Interviewer: A loop histidine, right after two aspartates, stands out in this site on large ribosomal subunit protein uL14m. The binder is an antibody Fv.

Target sequence: MKLTRLRVVDNSNLGKQAMLDGKPPRCIHVYNKVGVGTVGDRVLVAIKGVKKKALIVGVKGKKAVPMLPRFDSNNIVLLDDHGNPLGNRVLVPIPSALRGRPEFAKIIAISSRFL

Starting design: VH: EVQLVQSGAEVKKPGASVKVSCKASGYTFTDYNIHWVRQAPGQGLEWIGYINPFNGITTYRRKFQGRVTMTADTSTSTVYMELSSLRSEDTAVYYCARTLGEEGEDQGLDYWGQGTLVTVSS VL: DVQVTQSPSSLSASVGDRVTITCRSSQSDYFWQDPNSLSWYLHKPGKAPQLLIYEASNRASGVPDRFSGSGSGTDFTLTISSLQPEDFATYYCQQRYYGTDTFGQGTKVEIK

Folding the sequences together gives this model.
């Protein structure tokens, strides 16, 4: 995932304000060897004039695949400098595949719906 | 004016618990993380952990995991740190400190409380 | 956890001297690719610590320009270009790393 539209799907003040202002975050870097982001990958984004780390929780799909969720946007959750979420609630469903991975436990804890 | 005002000195016996408060004023309480740092007599500064007052999420140094609990009360703009199973080596001055940056930017600890002396003696 | 080592542990200096303190961490943050999460503090007995430098090289508000920081990765330096009477104190670096923070053991700067 690179430099298309990113949508902050948490309730952080920074994320809400960026989306409300029509200035969604821009991906600067993807923390994997391939450089293409998928669900569960961490990224560095530019948002409201600062750099923030974020977790990808949805990637826009081009076609429906049976038994797999399809997202209409590239969804991120903003993280602090220690890797914890900035908000206290995720506002959209996220992939249920993340629930089995302990590194995402705090993101799962603020999520209520899963696909 | 940003201020962090801590509760007064405590004297405790080994095995007890202590709960130190840190009341914040002069800024939007939920926008900044609060860290706790201690200094034992003759020793350097030691980081304990932090809390995000907006969402209540904490991270503790591994050495304190299981003995420390940090909480935030947004109605009073107050953070608490409770340390249990006290030992004599827990005797220290405990500081709360606010991050320089907001929205999870922990670029440095720019505002500090006055410190709270906790003495653990038998 | 990340280990952070300062050098020297103490030094004696006169007013006007140039003072250099180093800080070395046991690892850099390859995961976040943001290795400049280091800050410097001044601490005097009976007072709260004071932030001097953040992100390795940025002076905090109100800090005189005789204080400067440099370095990246695992090796960092605080320099005081011309020591003043109020600068006799203990100095700490702090490495912020994903998930944890660690202070160095401190460097005491004493009057000669």
């Amino acid at each position: 995932m690179k430099l298309t539209r990113l949508r902050v799907v948490d309730n952080s003040n920074l994320g809400k304000q960026a989306m409300l202002d029509g200035k969604p975050p821009r991906c600067i870097h993807v923390y994997n060897k391939v450089g293409v982001g998928t669900v569960g990958d961490r990224v560095l984004v530019a948002i409201k004039g600062v750099k923030k780390k974020a977790l990808i929780v949805g990637v826009k799909g081009k076609k429906a695949v049976p038994m797999l969720p399809r997202f209409d946007s590239n969804n991120i959750v903003l993280l602090d400098d220690h890797g914890n979420p900035l908000g206290n609630r995720v506002l959209v469903p996220i992939p249920s595949a993340l629930r089995g991975r302990p590194e995402f436990a705090k993101i799962i804890a603020i999520s209520s719906r899963f696909l | 004016e940003v201020q962090l005002v801590q509760s007064g000195a405590e004297v405790k016996k080994p095995g007890a618990s202590v709960k130190v408060s840190c009341k914040a004023s002069g800024y939007t309480f939920t926008d900044y993380n609060i860290h706790w740092v201690r200094q034992a007599p003759g020793q350097g500064l030691e980081w304990i952990g932090y809390i995000n007052p907006f969402n209540g999420i904490t991270t503790y140094r591994r050495k304190f995991q299981g003995r420390v609990t940090m909480t935030a009360d947004t109605s009073t703009s107050t953070v608490y740190m409770e340390l249990s199973s006290l030992r004599s080596e827990d005797t220290a001055v405990y500081y709360c400190a606010r991050t320089l940056g907001e929205e999870g930017e922990d670029q440095g600890l720019d505002y500090w409380g006055q410190g709270t002396l906790v003495t653990v003696s038998s | 956890d990340v280990q952070v080592t300062q050098s020297p542990s103490s030094l004696s200096a006169s007013v006007g001297d140039r003072v250099t303190i180093t800080c070395r961490s046991s690892q850099s943050d390859y995961f976040w690719q943001d290795p400049n999460s280091l800050s410097w503090y001044l601490h005097k007995p009976g007072k709260a610590p004071q932030l001097l430098i953040y992100e390795a090289s940025n002076r905090a508000s109100g800090v005189p320009d005789r204080f400067s920081g440099s370095g990246s990765g695992t090796d960092f330096t605080l320099t005081i270009s011309s020591l003043q009477p109020e600068d006799f104190a203990t100095y700490y670096c702090q490495q912020r790393y994903y998930g944890t923070d660690t202070f160095g053991q401190g460097t005491k700067v004493e009057i000669k």

How should we read the variants?

Designer: The structures and binding changes all come from a model's prediction of each variant's interface, not from measurement. H: and L: mark the binder's heavy and light chains, and target residues have no prefix. Numbering is sequential along each chain. Each variant is built on and compared with the baseline, the best design so far.

Interviewer: What does L:Y98H do?

Designer: L:Tyr98, in CDR-L3, hydrogen-bonds to Arg42 and rests against Arg42, His82 and Gly83. The mutation is predicted to be beneficial and enters the baseline. The histidine has no consistent target contact here, and H:Glu105 stops packing against Lys52, so the contacts do not explain the gain.

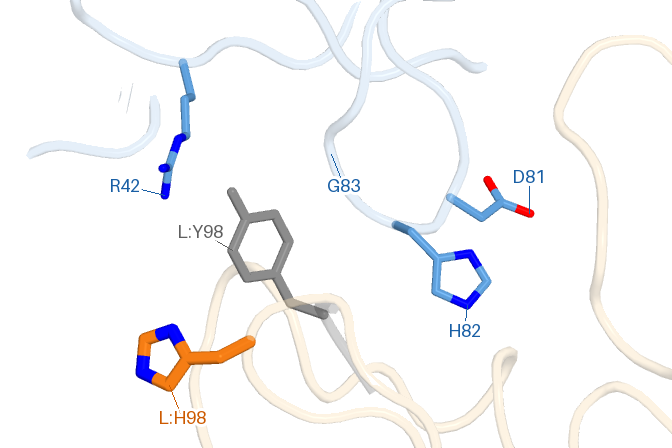
L:Y98H near Arg42, Asp81, His82 and Gly83, with the old side chain gray, the new one orange and target residues blue. Throughout, dashed lines are the polar contacts of just the one model drawn; the text goes by what most predictions agree on, which may be fewer bonds.

Interviewer: And L:R96Y, in the same loop?

Designer: L:Arg96 lies against Asp81 and His82, hydrogen-bonding to His82 and the Asp81 backbone. Computed binding goes down sharply, and the complex cannot be placed reliably. A rigid, neutral ring probably cannot replace a flexible, positive side chain beside this acidic stretch.

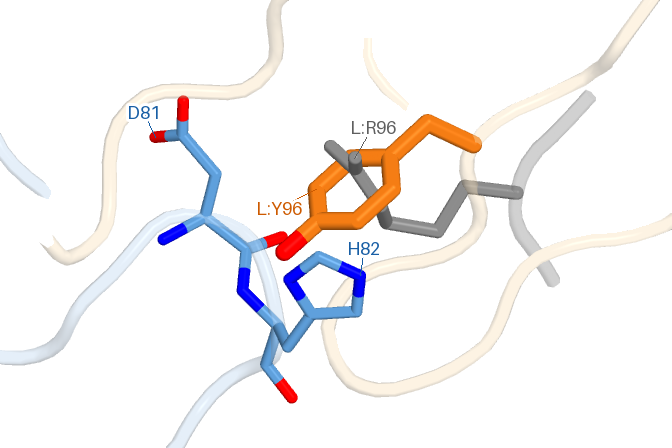
L:R96Y laid onto the baseline pose, with Asp81 and His82.

Interviewer: What about L:D101N?

Designer: L:Asp101, also in CDR-L3, hydrogen-bonds to His82. Predicted binding is greatly reduced, with no dependable binding mode. Asparagine is similar in size and can still form hydrogen bonds, so that one contact does not account for so large a drop.

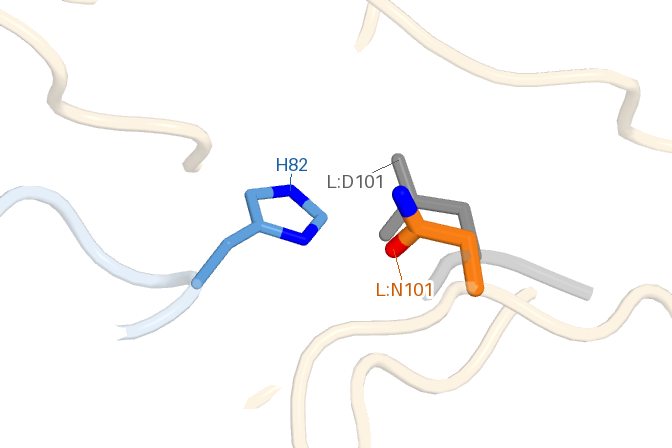
L:D101N beside His82.

Interviewer: How does H:Q107K/L:T100G fare?

Designer: H:Gln107, in CDR-H3, hydrogen-bonds to Asp81, while L:Thr100, in CDR-L3, only grazes His82. The pair is favored by the calculation and is carried forward. The lysine has no lasting target partner, the glycine still just brushes His82, and L:Asp34 gains a salt bridge to Lys53. The loops may settle differently, but neither mutation can be credited alone.

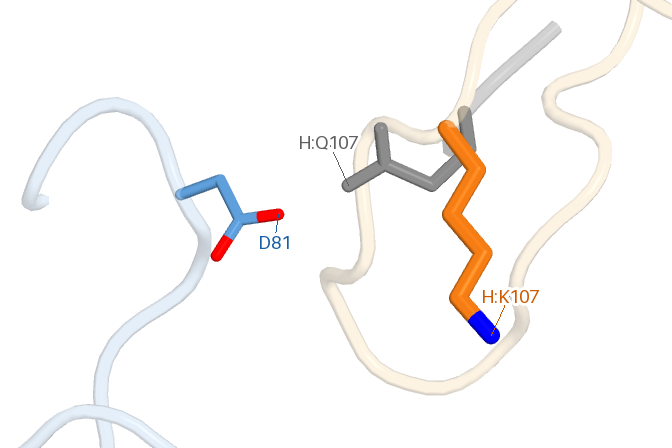
H:Q107K beside Asp81.

Interviewer: What happens with H:Y50L/L:W32D?

Designer: H:Tyr50, in CDR-H2, hydrogen-bonds to Asp80 and Asn84 and leans on His82. L:Trp32, in CDR-L1, covers Tyr31, Arg42, Lys53 and Leu79 and hydrogen-bonds to the Asp81 backbone. The pair is predicted to be strongly deleterious, and no reliable arrangement emerges. Removing two aromatic side chains probably costs both surface fit and hydrogen bonds, though their shares cannot be separated here.

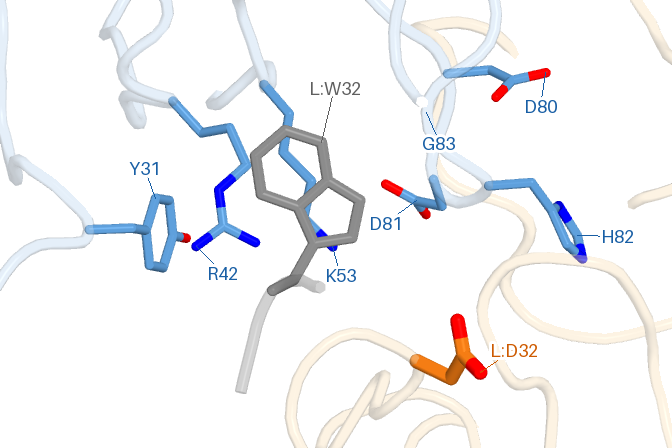
L:W32D laid onto the baseline pose, with Tyr31, Arg42, Lys53 and Asp80 through Gly83.

Interviewer: And H:N55S/H:D106R?

Designer: H:Asn55, in CDR-H2, hydrogen-bonds to the backbone of Pro85 and Gly87 and touches Gly87 and Asn88. H:Asp106, in CDR-H3, packs against and hydrogen-bonds to His82, while its backbone bonds to Asp81. Computed binding goes down. The serine keeps only the Asn88 contact. The arginine holds Asp81 but loses His82 and approaches Lys53, whose salt bridge to L:Asp34 disappears. Lost hydrogen bonds and charge repulsion may both contribute, despite new CDR-H2 contacts with Leu86 and Asn11.

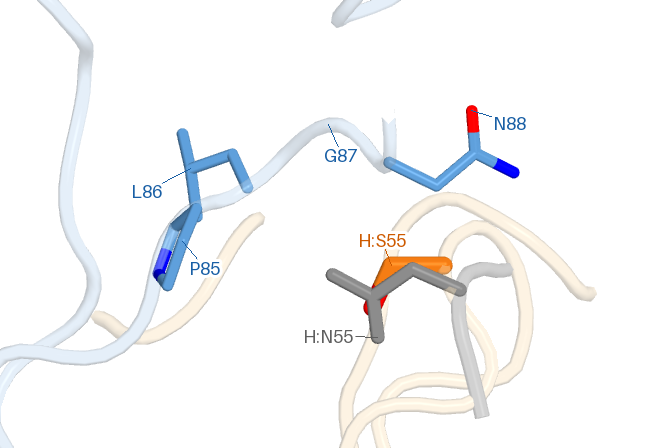
H:N55S with Pro85, Leu86, Gly87 and Asn88.

Interviewer: What does H:Y50P do?

Designer: It replaces the tyrosine that spans Asp80, His82 and Asn84. The calculation strongly disfavors it and leaves the docking uncertain. Proline has neither the aromatic ring nor the hydroxyl, and it may also distort the local backbone.

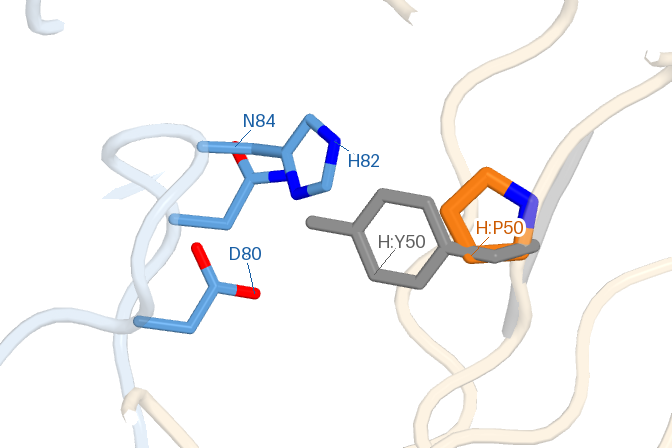
H:Y50P laid onto the baseline pose, with Asp80, His82 and Asn84.

Interviewer: And H:Y50T?

Designer: The same three tyrosine contacts are involved. Predicted binding is greatly reduced. Threonine makes only glancing contact with His82 and bonds to neither Asp80 nor Asn84. A hydroxyl is apparently of little use without the ring that carries it out to those partners.

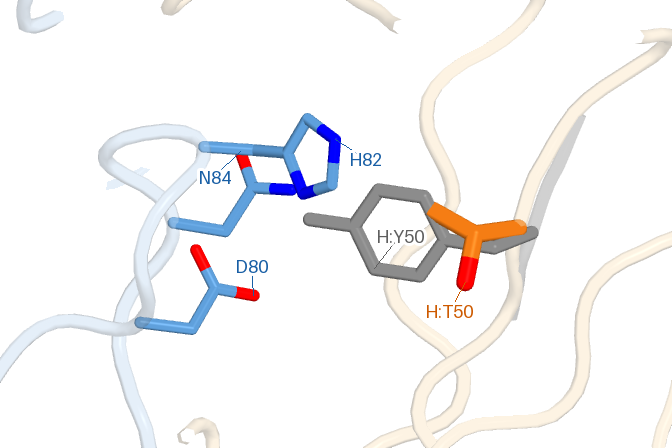
H:Y50T with Asp80, His82 and Asn84.

Interviewer: How about L:R96S?

Designer: In this baseline, L:Arg96 forms a salt bridge with Asp81 and packs against Asp81 and His82, though it sits near the positive Lys53. Serine is predicted to be strongly deleterious, and the binder's placement becomes unreliable. Any relief from Lys53 repulsion seems small beside the loss of reach and charge pairing.

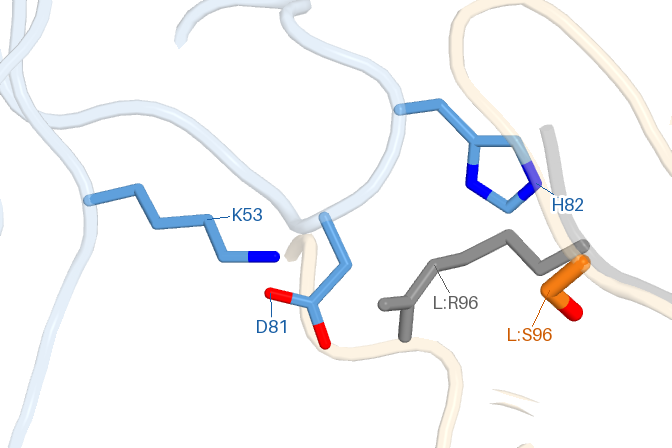
L:R96S laid onto the baseline pose, with Lys53, Asp81 and His82.

Interviewer: And L:R96L?

Designer: Again the arginine starts out paired with Asp81 and touching His82. Computed binding goes down steeply. Leucine still touches both residues but cannot form the salt bridge, and hydrogen bonds elsewhere to Lys106, Lys52 and the Asp81 backbone are lost. With the tyrosine and serine results, this suggests that the position needs arginine's charge and hydrogen bonding as well as bulk.

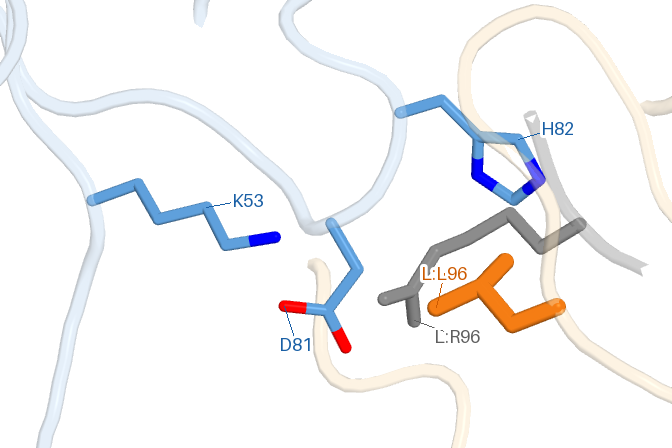
L:R96L with Lys53, Asp81 and His82.

Interviewer: What happens with L:G100N?

Designer: L:Gly100 is at the very edge of contact with His82. The mutation is disfavored by the calculation. Asparagine finds no stable target partner, although CDR-L1 gains contacts with Tyr31 and H:Phe54 with Asn88. The contacts do not explain the decline, but glycine may allow a backbone shape that suits this loop.

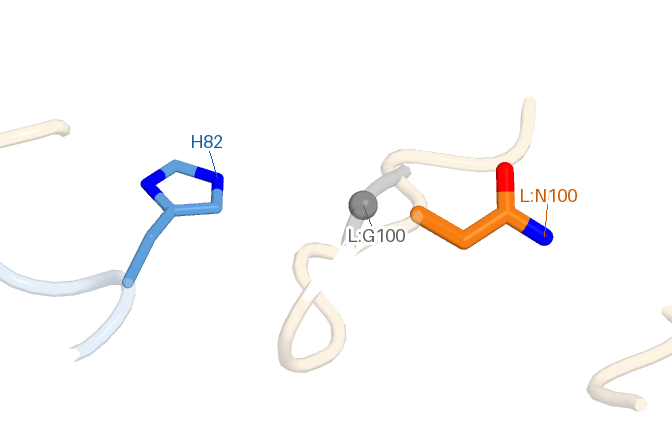
L:G100N beside His82.

Interviewer: What about L:W32N?

Designer: L:Trp32 spreads across Tyr31, Arg42, Lys53 and Leu79 and bonds to the Asp81 backbone. Predicted binding is reduced. Asparagine makes no persistent contact, and H:Glu102 loses its backbone hydrogen bond to Lys52. This patch probably suits a broad ring, which can lie against the hydrocarbon portions of arginine and lysine as well as tyrosine and leucine.

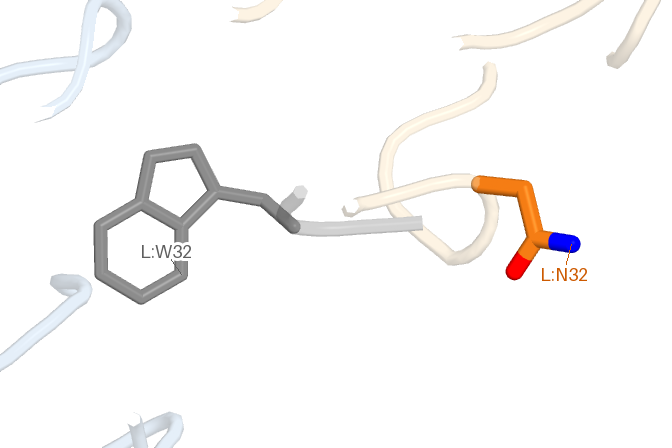
L:W32N with the old binder laid onto the new pose and no target residue close enough to draw.

Interviewer: How does H:F54L fare?

Designer: H:Phe54, in CDR-H2, rests on Gly87. The mutation is predicted to be strongly deleterious. Leucine touches Gly87 and Asn88, and contacts with Leu86 appear elsewhere. However, H:Asn55 stops packing against Gly87, H:Glu102 and H:Glu103 lose their backbone bonds to Lys52, and H:Asp106 approaches the like-charged Asp80. The flat ring may help position both heavy-chain loops.

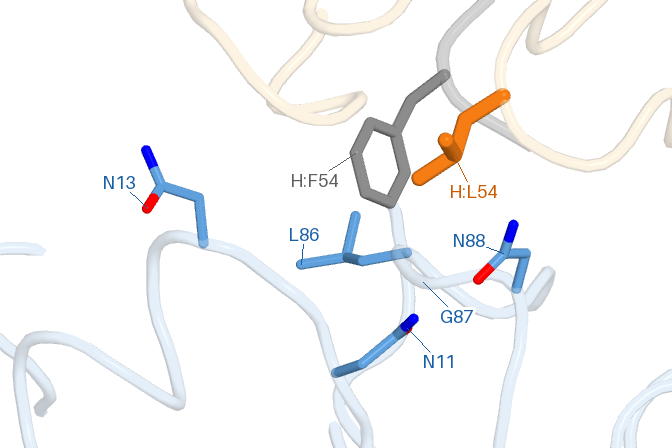
H:F54L with Asn11, Asn13, Leu86, Gly87 and Asn88.

Interviewer: And L:D101L?

Designer: L:Asp101 still hydrogen-bonds to His82. Computed binding goes up, and the mutation joins the baseline. Leucine itself only skims His82, but the backbones of L:Tyr97 and L:His98 now hydrogen-bond to that residue, and L:Gln33 meets Tyr31. Since asparagine here is strongly disfavored, removing the charge cannot be the whole reason. A nonpolar side chain may help CDR-L3 turn its backbone toward His82.

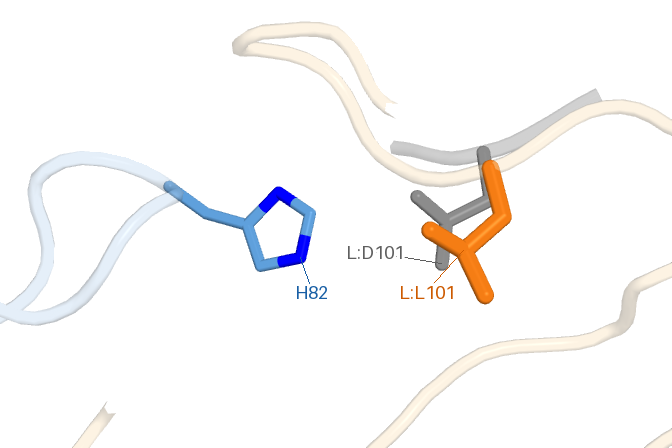
L:D101L beside His82.

Interviewer: What does H:D106E/L:Y97R do?

Designer: H:Asp106 touches and hydrogen-bonds to His82, with a backbone bond to Asp81. L:Tyr97, in CDR-L3, bonds to His82 through its backbone. Predicted binding is reduced. Both replacements keep those bonds, and L:Gly100 adds one to His82, but the H:Glu105 salt bridge to Lys52 and the L:His98 backbone bond to His82 are lost. The longer side chains may disturb their neighbors, though either mutation could be responsible.

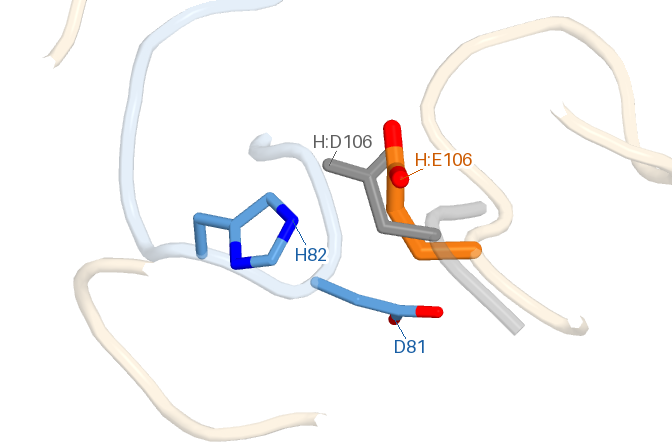
H:D106E with Asp81 and His82.

Interviewer: How about H:Y50L/H:E102W?

Designer: H:Tyr50 engages Asp80, His82 and Asn84, while H:Glu102, in CDR-H3, bonds to Lys52 through its backbone. The pair is strongly disfavored by the calculation. Tryptophan keeps that bond and reaches Leu14, whereas leucine retains only the His82 packing. The H:Glu105 salt bridge and the L:His98 backbone bond disappear too. Tyrosine loss is the likelier cause given the other variants there, but this pair does not isolate it.

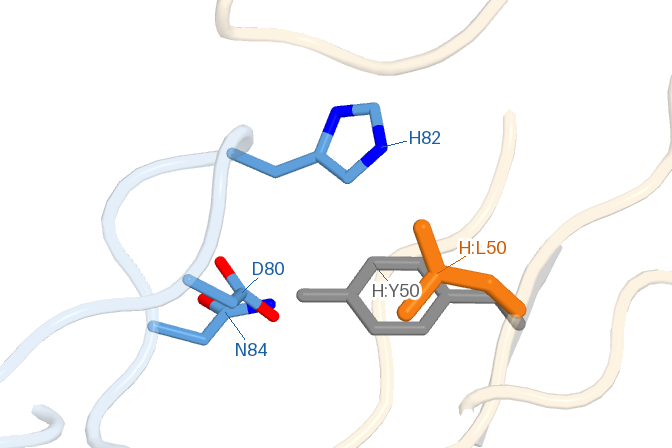
H:Y50L with Asp80, His82 and Asn84.

Interviewer: And L:H98F?

Designer: L:His98 now lies against His82, bonds to it through its own backbone, and also hydrogen-bonds to the His82 backbone. Computed binding goes down. Phenylalanine keeps the bond from its backbone and touches His82 and Gly83, but its ring cannot hydrogen-bond to the target backbone. A compact polar ring seems to fit better here than phenylalanine or tyrosine.

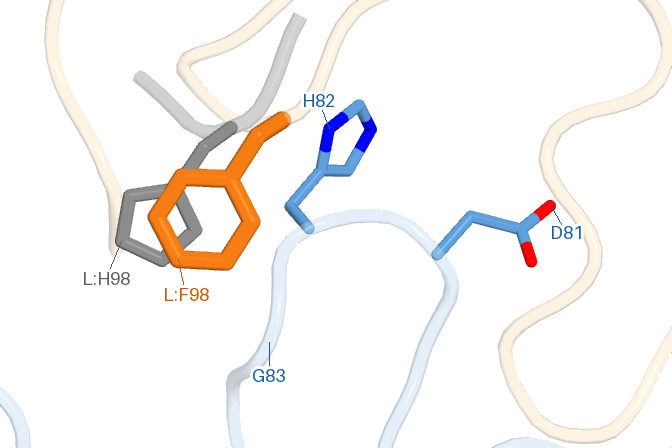
L:H98F with Asp81, His82 and Gly83.

Interviewer: Which design comes out best overall?

Designer: The one carrying H:Q107K/L:Y98H/L:T100G/L:D101L. Its predicted binding is greatly improved over the start, and its interface is modelled with confidence.

Final design: VH: EVQLVQSGAEVKKPGASVKVSCKASGYTFTDYNIHWVRQAPGQGLEWIGYINPFNGITTYRRKFQGRVTMTADTSTSTVYMELSSLRSEDTAVYYCARTLGEEGEDKGLDYWGQGTLVTVSS VL: DVQVTQSPSSLSASVGDRVTITCRSSQSDYFWQDPNSLSWYLHKPGKAPQLLIYEASNRASGVPDRFSGSGSGTDFTLTISSLQPEDFATYYCQQRYHGGLTFGQGTKVEIK

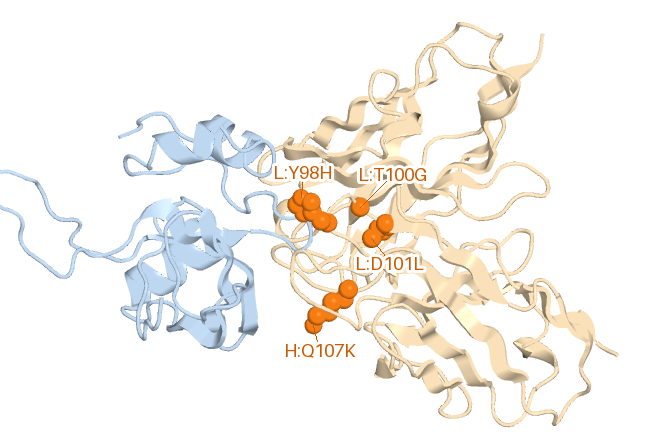
The whole final complex, with the target pale blue, the binder pale orange and side chains that differ from the start as orange spheres.

Interviewer: So what does this target want from a binder?

Designer: The predictions favor surrounding His82 and its loop, from Asp80 to Asn88. Tyrosine at H:50 reaches Asp80 and Asn84, arginine at L:96 pairs with Asp81, phenylalanine at H:54 lies on Gly87, and tryptophan at L:32 covers the neighboring strand surface. H:Asn55 and H:Asp106 add hydrogen bonds, although the evidence for each comes only from paired mutations.

In CDR-L3, the predictions favor histidine at L:98, glycine at L:100 and leucine at L:101, a combination that appears to present backbone groups to His82. Lysine at H:107 is supported only alongside that glycine.

They disfavor shrinking the aromatics at H:50, H:54 and L:32, neutralizing L:Arg96, and putting asparagine at L:100 or L:101. Added positive charge near Lys53 may also cost predicted binding. Extra contacts alone are a poor guide, because a side chain can touch more of the target while its neighbors lose their hold.